# Fitting a minibinder to a MarR family regulator

How can a protein grip a surface where many side chains are small or flexible? The site on this target, a DNA-binding transcriptional regulator of the MarR family, is mostly helical and mixes glycine, alanine and proline with larger hydrophobic residues and long charged ones. A binder has to match both the uneven shape and the shifting chemistry.

The target sequence: MAGKEPSGVQAPPAGPVPNGGPHPLVRLLQDFTIEANRYVDAAGGRKDMHRTDLNALAVIMRHTAKGSVVTPGILRKELHLSSPATTALIDRLDSSGHVVRERGTSDRRQVQLKMTPKAYQEGGAIFGPLARHMGTAMASFSEDELETVSRFMTAMVAATVAARDETSSE

The starting minibinder, 73 residues long: MKEKLEEMYEYMKEKYKKKGIDERPNAKELLEHLQDLIDNADKYSEDELEDAGAFFFFMFMLIVVAAKEEKQQ

Predicted starting complex, target first:
């Protein structure tokens, strides 16, 4: 019995055009993006919150988890907003009781943005169901598998940012 | 669900202490907000408490991950 045919089991050659067309993971990233946007729209509609309001709360939550200070300048940069739009957003979140302005400890002219107890409770209502479903899904994966996925997602986020920056420069 | 939130609170507190981050302002603030939810649990439905619990656990994990990344610098 002759051995198996040629060793045809190898990765496609690296090149400018992927062999075999778009990788199936690209479609899954598109599907995820579509469904995530649909979720944010649905969750925001139920609470009479603008999409930008929810995005601002998400930015503040992420920086809070890092132990980082959130300033209006940081929020403006993260959300790609004008200064007037950022002020209006912060005023709206302040008026709705989700965010308070505080003075910085080291620089008393620095304005720091903090989530209120109401924002934590509303975050539970808005993001809790998503966190619960995603947590359940991730529980079926090993730590090593999730670490690999983390590296992949990090690379995809960076690639998306790079593509956006290239397009904006044109 | 209140009892489950109380168990989660103690788990989070113990985990923070074991990792040496229990005195960080963000860790303390998260636990304080969770305690406030527990103290006011009768104001919420069981589904609302379950969703809030999932959100607090998500935030807890973000703090743990951020602290781990600091050590890898």

Every structure here is computed, and every binding verdict is predicted from a modeled interface rather than measured. Each round mutates the current lead, the best binder so far, which meets the target mainly through its second and third helices.

## Round 1: positions 33, 45 and 62

What happens when the starting binder takes H33->N, S45->T and L62->Q together?

Prediction: Binding is expected to stay about the same. On helix 2, asparagine keeps histidine's contact with target Y120 but loses target P117. Loop position 45 has no lasting partner either way, and glutamine on helix 3 meets target A65 as leucine does. The starting design remains the lead.

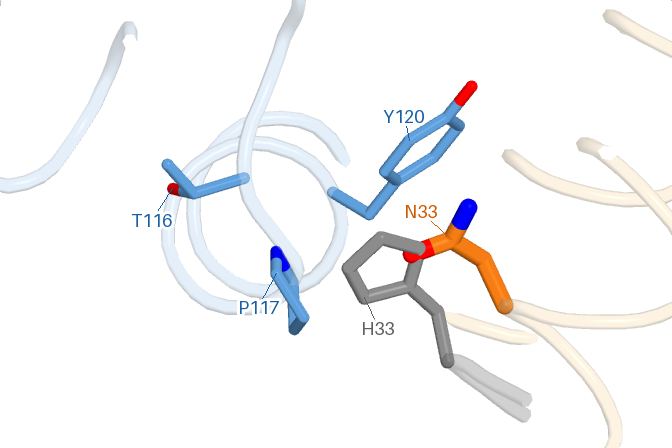
H33->N is shown with target T116, P117 and Y120, with the old side chain gray, the new one orange and target residues blue. These views use one predicted model apiece and draw its polar contacts as dashes; some don't hold up in repeat predictions, and the text doesn't count them.

## Round 2: position 72

Does Q72->R, a positive charge at the end of helix 3, make a difference?

Prediction: The variant is a comparable predicted binder and is not kept. Glutamine makes no steady contact, and arginine only grazes target E147, probably too loosely for their opposite charges to matter.

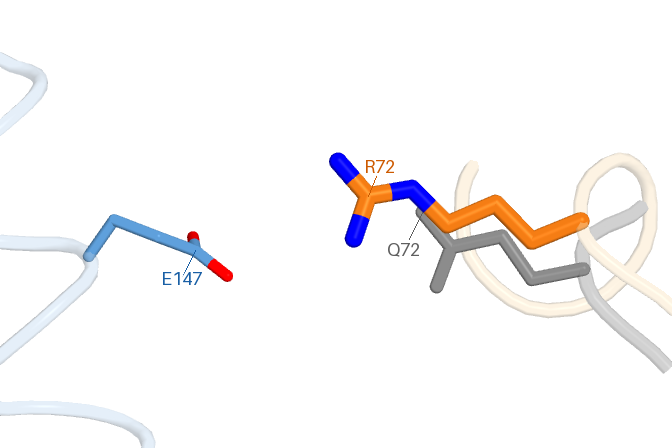
Q72->R is shown with target E147.

## Round 3: position 30

L30->I moves a side-chain branch closer to the backbone of helix 2. What follows?

Prediction: Modeled binding hardly changes, so the lead stands. Both isomers rest against target Y120. Binder E29 gains a hydrogen bond to that tyrosine while binder F55 loses touch with it, shifts that may offset each other.

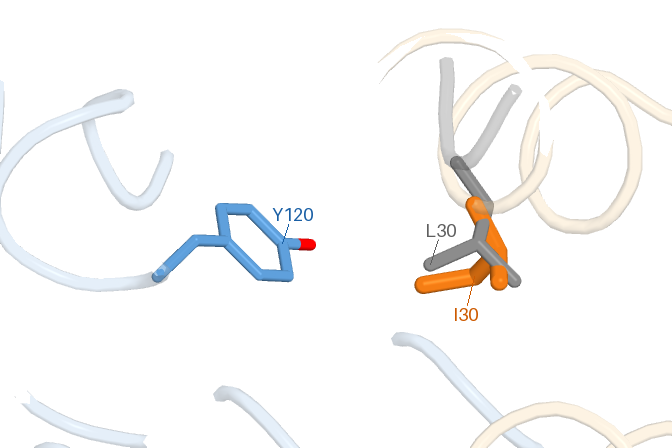
L30->I appears beside target Y120.

## Round 4: position 54

How does the binder fare when A54->G removes a methyl group from helix 3?

Prediction: It is predicted to bind worse, and alanine stays. A54 nestles against target A131 and R132, whereas the glycine variant cannot be placed reliably. Lost packing or a floppier helix could be responsible, but there are no new contacts to check.

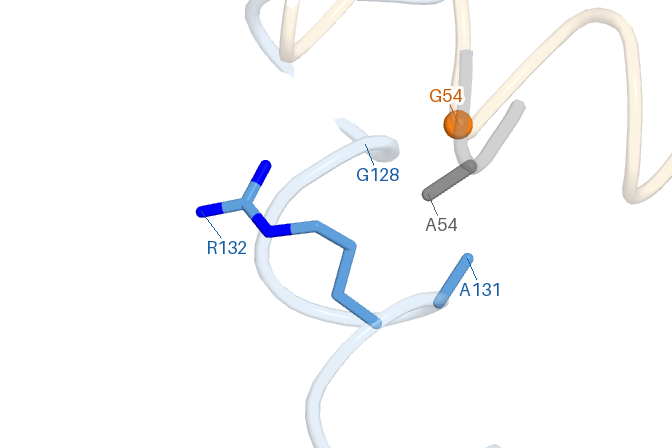
A54->G is shown with target G128, A131 and R132.

## Round 5: positions 54 and 62

What about a larger residue there, A54->L, together with L62->Q?

Prediction: This pair is expected to hurt and is dropped. No dependable bound arrangement emerges. Since Q62 is tolerated in round 1, suspicion falls on leucine crowding target A131 and R132, where alanine fits, though that mutation is not tested alone.

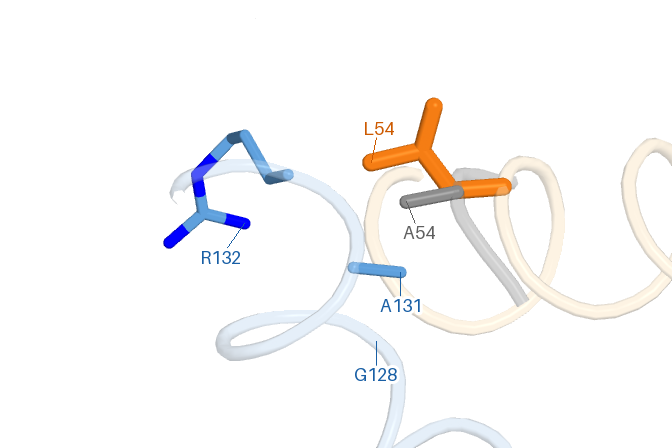
A54->L is shown with target G128, A131 and R132.

## Round 6: position 52

What does A52->K, a long charged side chain on helix 3, do?

Prediction: It is expected to make little difference, leaving the lead as it is. Alanine just brushes target G124, while lysine hydrogen-bonds to the backbone of target Q121. Meanwhile binder N26 loses target G67 and binder Y44 loses target Q121, which may cancel the gain.

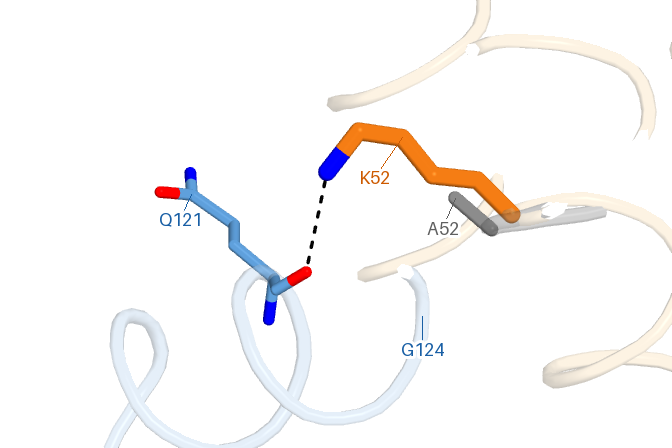
A52->K appears with target Q121 and G124.

## Round 7: positions 51 and 56

On helix 3, D51->T removes a charge and F56->Y adds a hydroxyl. Where does that leave the design?

Prediction: It is a poorer predicted binder, and neither mutation is kept. In the lead, D51 lies against target G128 and P129 and forms a salt bridge with target R132, while F56 meets target Y120. Threonine cannot form that bridge, but the variant has no trustworthy placement and either mutation could be to blame.

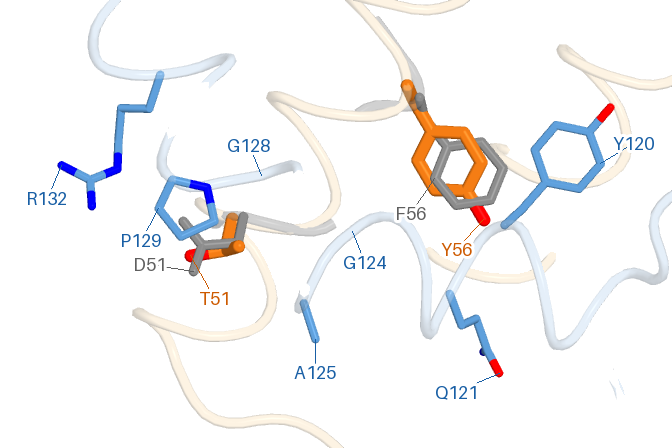
D51->T and F56->Y are shown with target residues including Y120, G128, P129 and R132.

## Round 8: position 63

How does I63->K, farther along helix 3, compare with the current lead?

Prediction: It is predicted to bind far worse and is discarded. Isoleucine covers the methyl group of target A65. The lysine variant settles into no clear bound position, plausibly because a charge is costly to bury against this nonpolar spot.

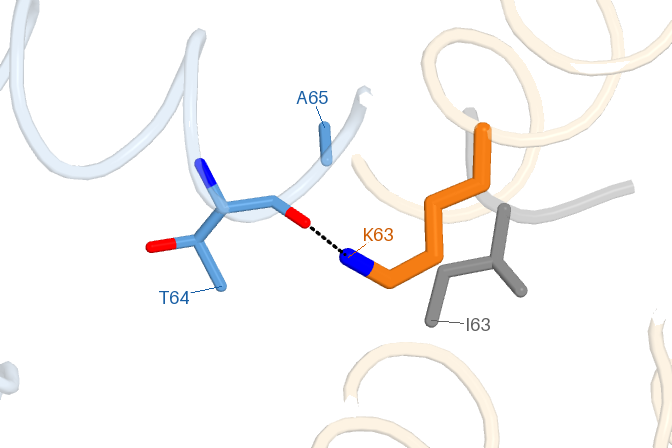
I63->K is shown with target T64 and A65.

## Round 9: positions 52 and 59

What comes of enlarging two hydrophobic side chains on helix 3, with A52->L and M59->F?

Prediction: The pair is expected to help, and this design becomes the current lead. Leucine presses against target Q121 and G124, where alanine hardly reaches. Phenylalanine keeps methionine's contact with target M61 and extends to target T64, A65 and Y120. The broader coverage seems to outweigh binder N26 losing target G67, although this round cannot divide the credit.

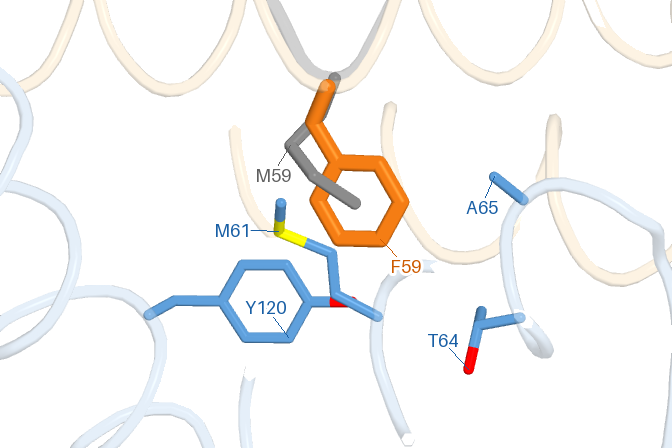
M59->F appears among target M61, T64, A65 and Y120.

## Round 10: position 66

Late in helix 3, A66->Y swaps a methyl for an aromatic side chain. Which way does this go?

Prediction: The result is a better predicted binder and takes over as the lead. Alanine touches only target K66, while tyrosine spans target R62, A65 and K66. Its ring probably suits the long hydrocarbon stems of arginine and lysine.

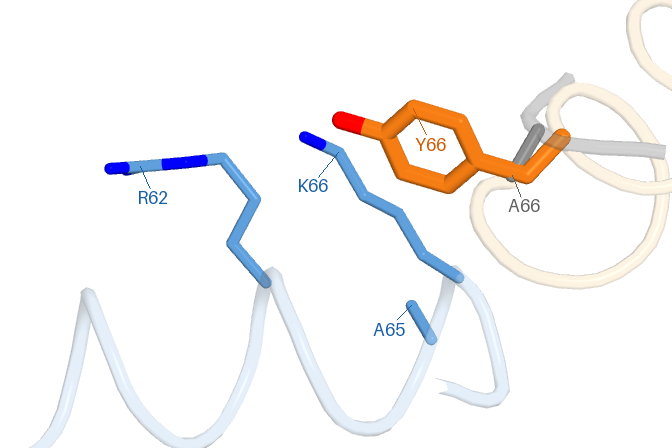
A66->Y is shown with target R62, A65 and K66.

## Round 11: positions 36, 58 and 62

What is the combined effect of D36->A on helix 2 with F58->D and L62->A on helix 3?

Prediction: The design is predicted to bind better, so all three carry forward. Position 36 loses a faint touch on target Q121, position 58 trades target M61 for A131, and position 62 nearly lets go of target A65. These changes do not readily explain the gain. Elsewhere, binder N26 regains target G67 and binder E29 hydrogen-bonds to target Y120, which may contribute, but no single mutation can be credited.

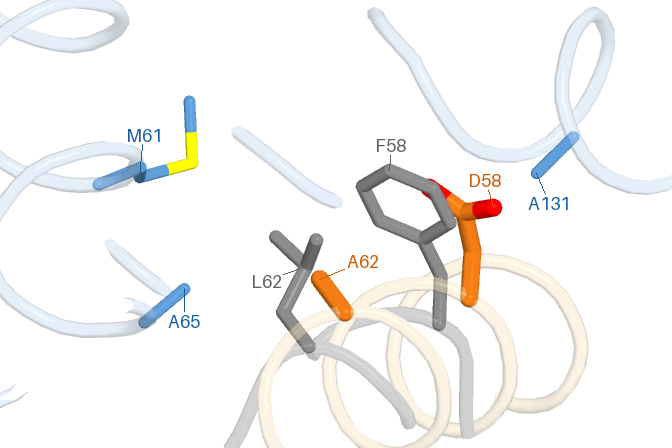
F58->D and L62->A are shown with target M61, A65 and A131.

## Round 12: position 51

What if D51->W puts a large ring system in place of an acid?

Prediction: This is a far poorer predicted binder, and aspartate stays. Tryptophan still contacts target G128 and P129, but the salt bridge to target R132 disappears. Together with round 7, this suggests that charge pairing is what the position needs.

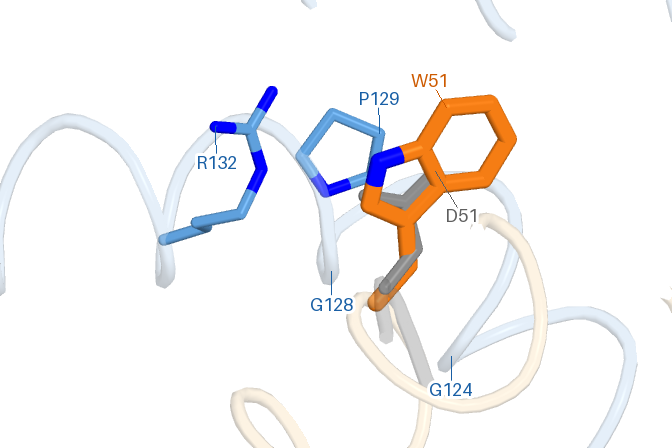
D51->W appears with target G124, G128, P129 and R132.

## Round 13: position 63

How does I63->A, smaller but still nonpolar, fare?

Prediction: It is expected to hurt badly, so the lead keeps isoleucine. Alanine scarcely reaches target A65, and binder F59 also loses target T64. With lysine faring badly too, the position appears to need both bulk and hydrophobic character.

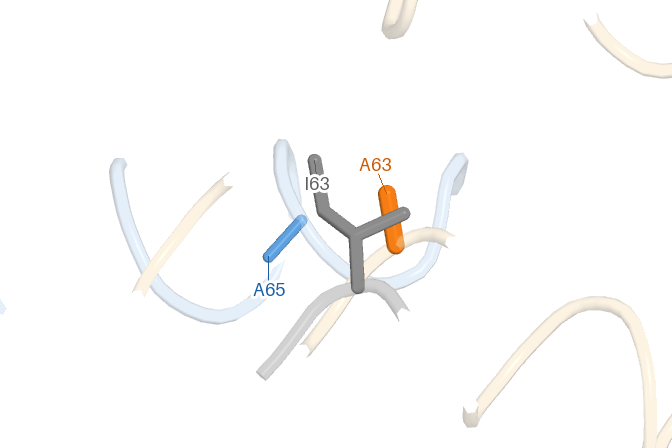
I63->A is shown beside target A65.

## Round 14: position 59

What happens when F59->M restores the starting residue while binder L52 stays?

Prediction: The reversal is predicted to bind worse and is set aside. Methionine holds target M61 but gives up target T64, A65 and Y120. This isolates one of round 9's mutations and supports a role for the ring's wide reach, while leaving the value of L52 open.

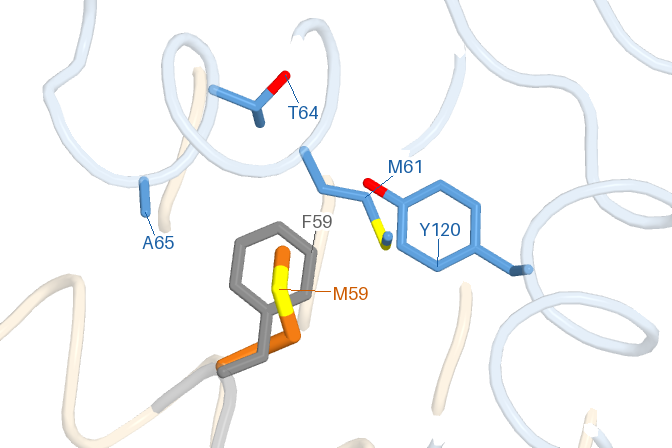
F59->M appears among target M61, T64, A65 and Y120.

## Round 15: position 36

Back on helix 2, does A36->L change anything?

Prediction: It gives a better predicted binder, which becomes the current lead. Alanine has no steady partner, whereas leucine reaches target P117. Proline's nonpolar ring is a natural match for leucine, and covering it likely explains the gain.

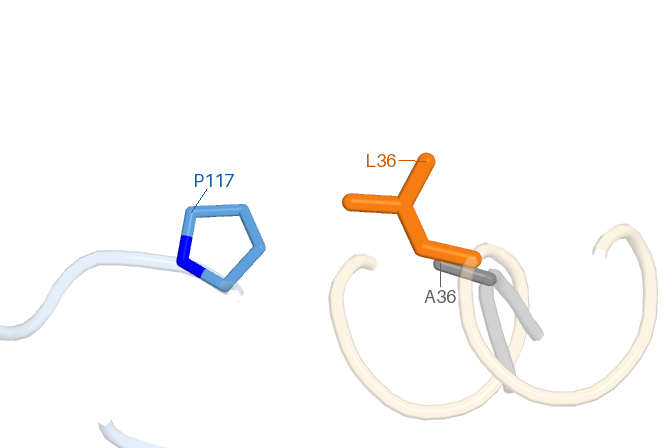
A36->L is shown beside target P117.

## Round 16: positions 33 and 60

What does H33->N do in this setting, paired with F60->A on helix 3?

Prediction: Expected binding is about level, and the lead is unchanged. Asparagine keeps target Y120 but loses histidine's contacts with target T116 and P117, which seem dispensable here. Neither residue at position 60 steadily touches the target.

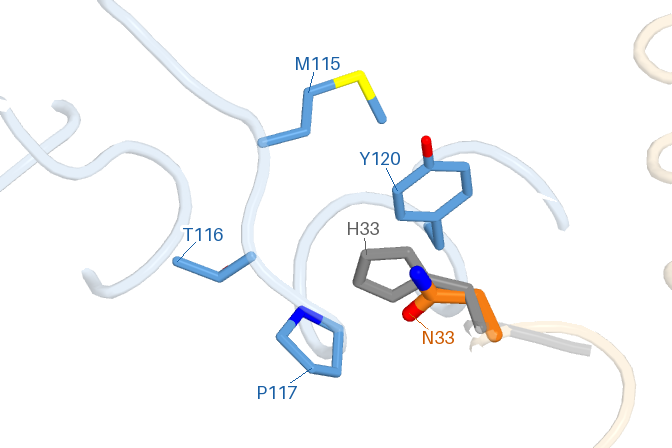
H33->N is shown with target M115, T116, P117 and Y120.

## The resulting design

The best design is the lead from round 15, which has a confidently modeled interface and is predicted to bind far better than the start. It carries D36->L (by way of alanine), A52->L, F58->D, M59->F, L62->A and A66->Y.

Its sequence: MKEKLEEMYEYMKEKYKKKGIDERPNAKELLEHLQLLIDNADKYSEDELEDLGAFFFDFFMAIVVYAKEEKQQ

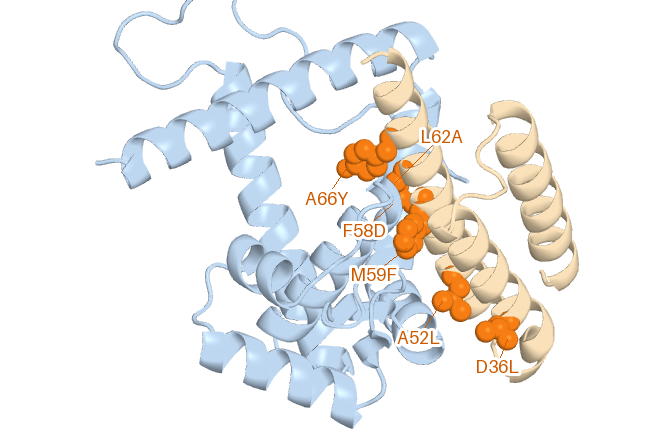
The final complex shows the target in pale blue and the binder in pale orange, with side chains that differ from the start as orange spheres.

## What this target wants from a binder

The predictions favor substantial, largely nonpolar side chains over the target stretch from M61 to K66: phenylalanine at binder position 59, isoleucine at 63 and tyrosine at 66. Near target R132, they favor aspartate at binder position 51 for a salt bridge and a compact alanine at 54. On helix 2, they favor leucine at 36, long enough to reach target P117.

Binder F55 and F56 add aromatic contacts, N26 hydrogen-bonds to the backbone of target T64 and A65, and E29 pairs with target K114 and Y120, though none is tested alone. Binder L52, D58 and A62 arrive only in combinations, so their individual worth is uncertain. The substitutions tried at binder positions 30, 33, 45, 60 and 72 appear to matter little.

The predictions argue against removing the charge at binder position 51, returning 59 to methionine, making 63 small or charged, and putting glycine, or probably a bulky residue, at 54.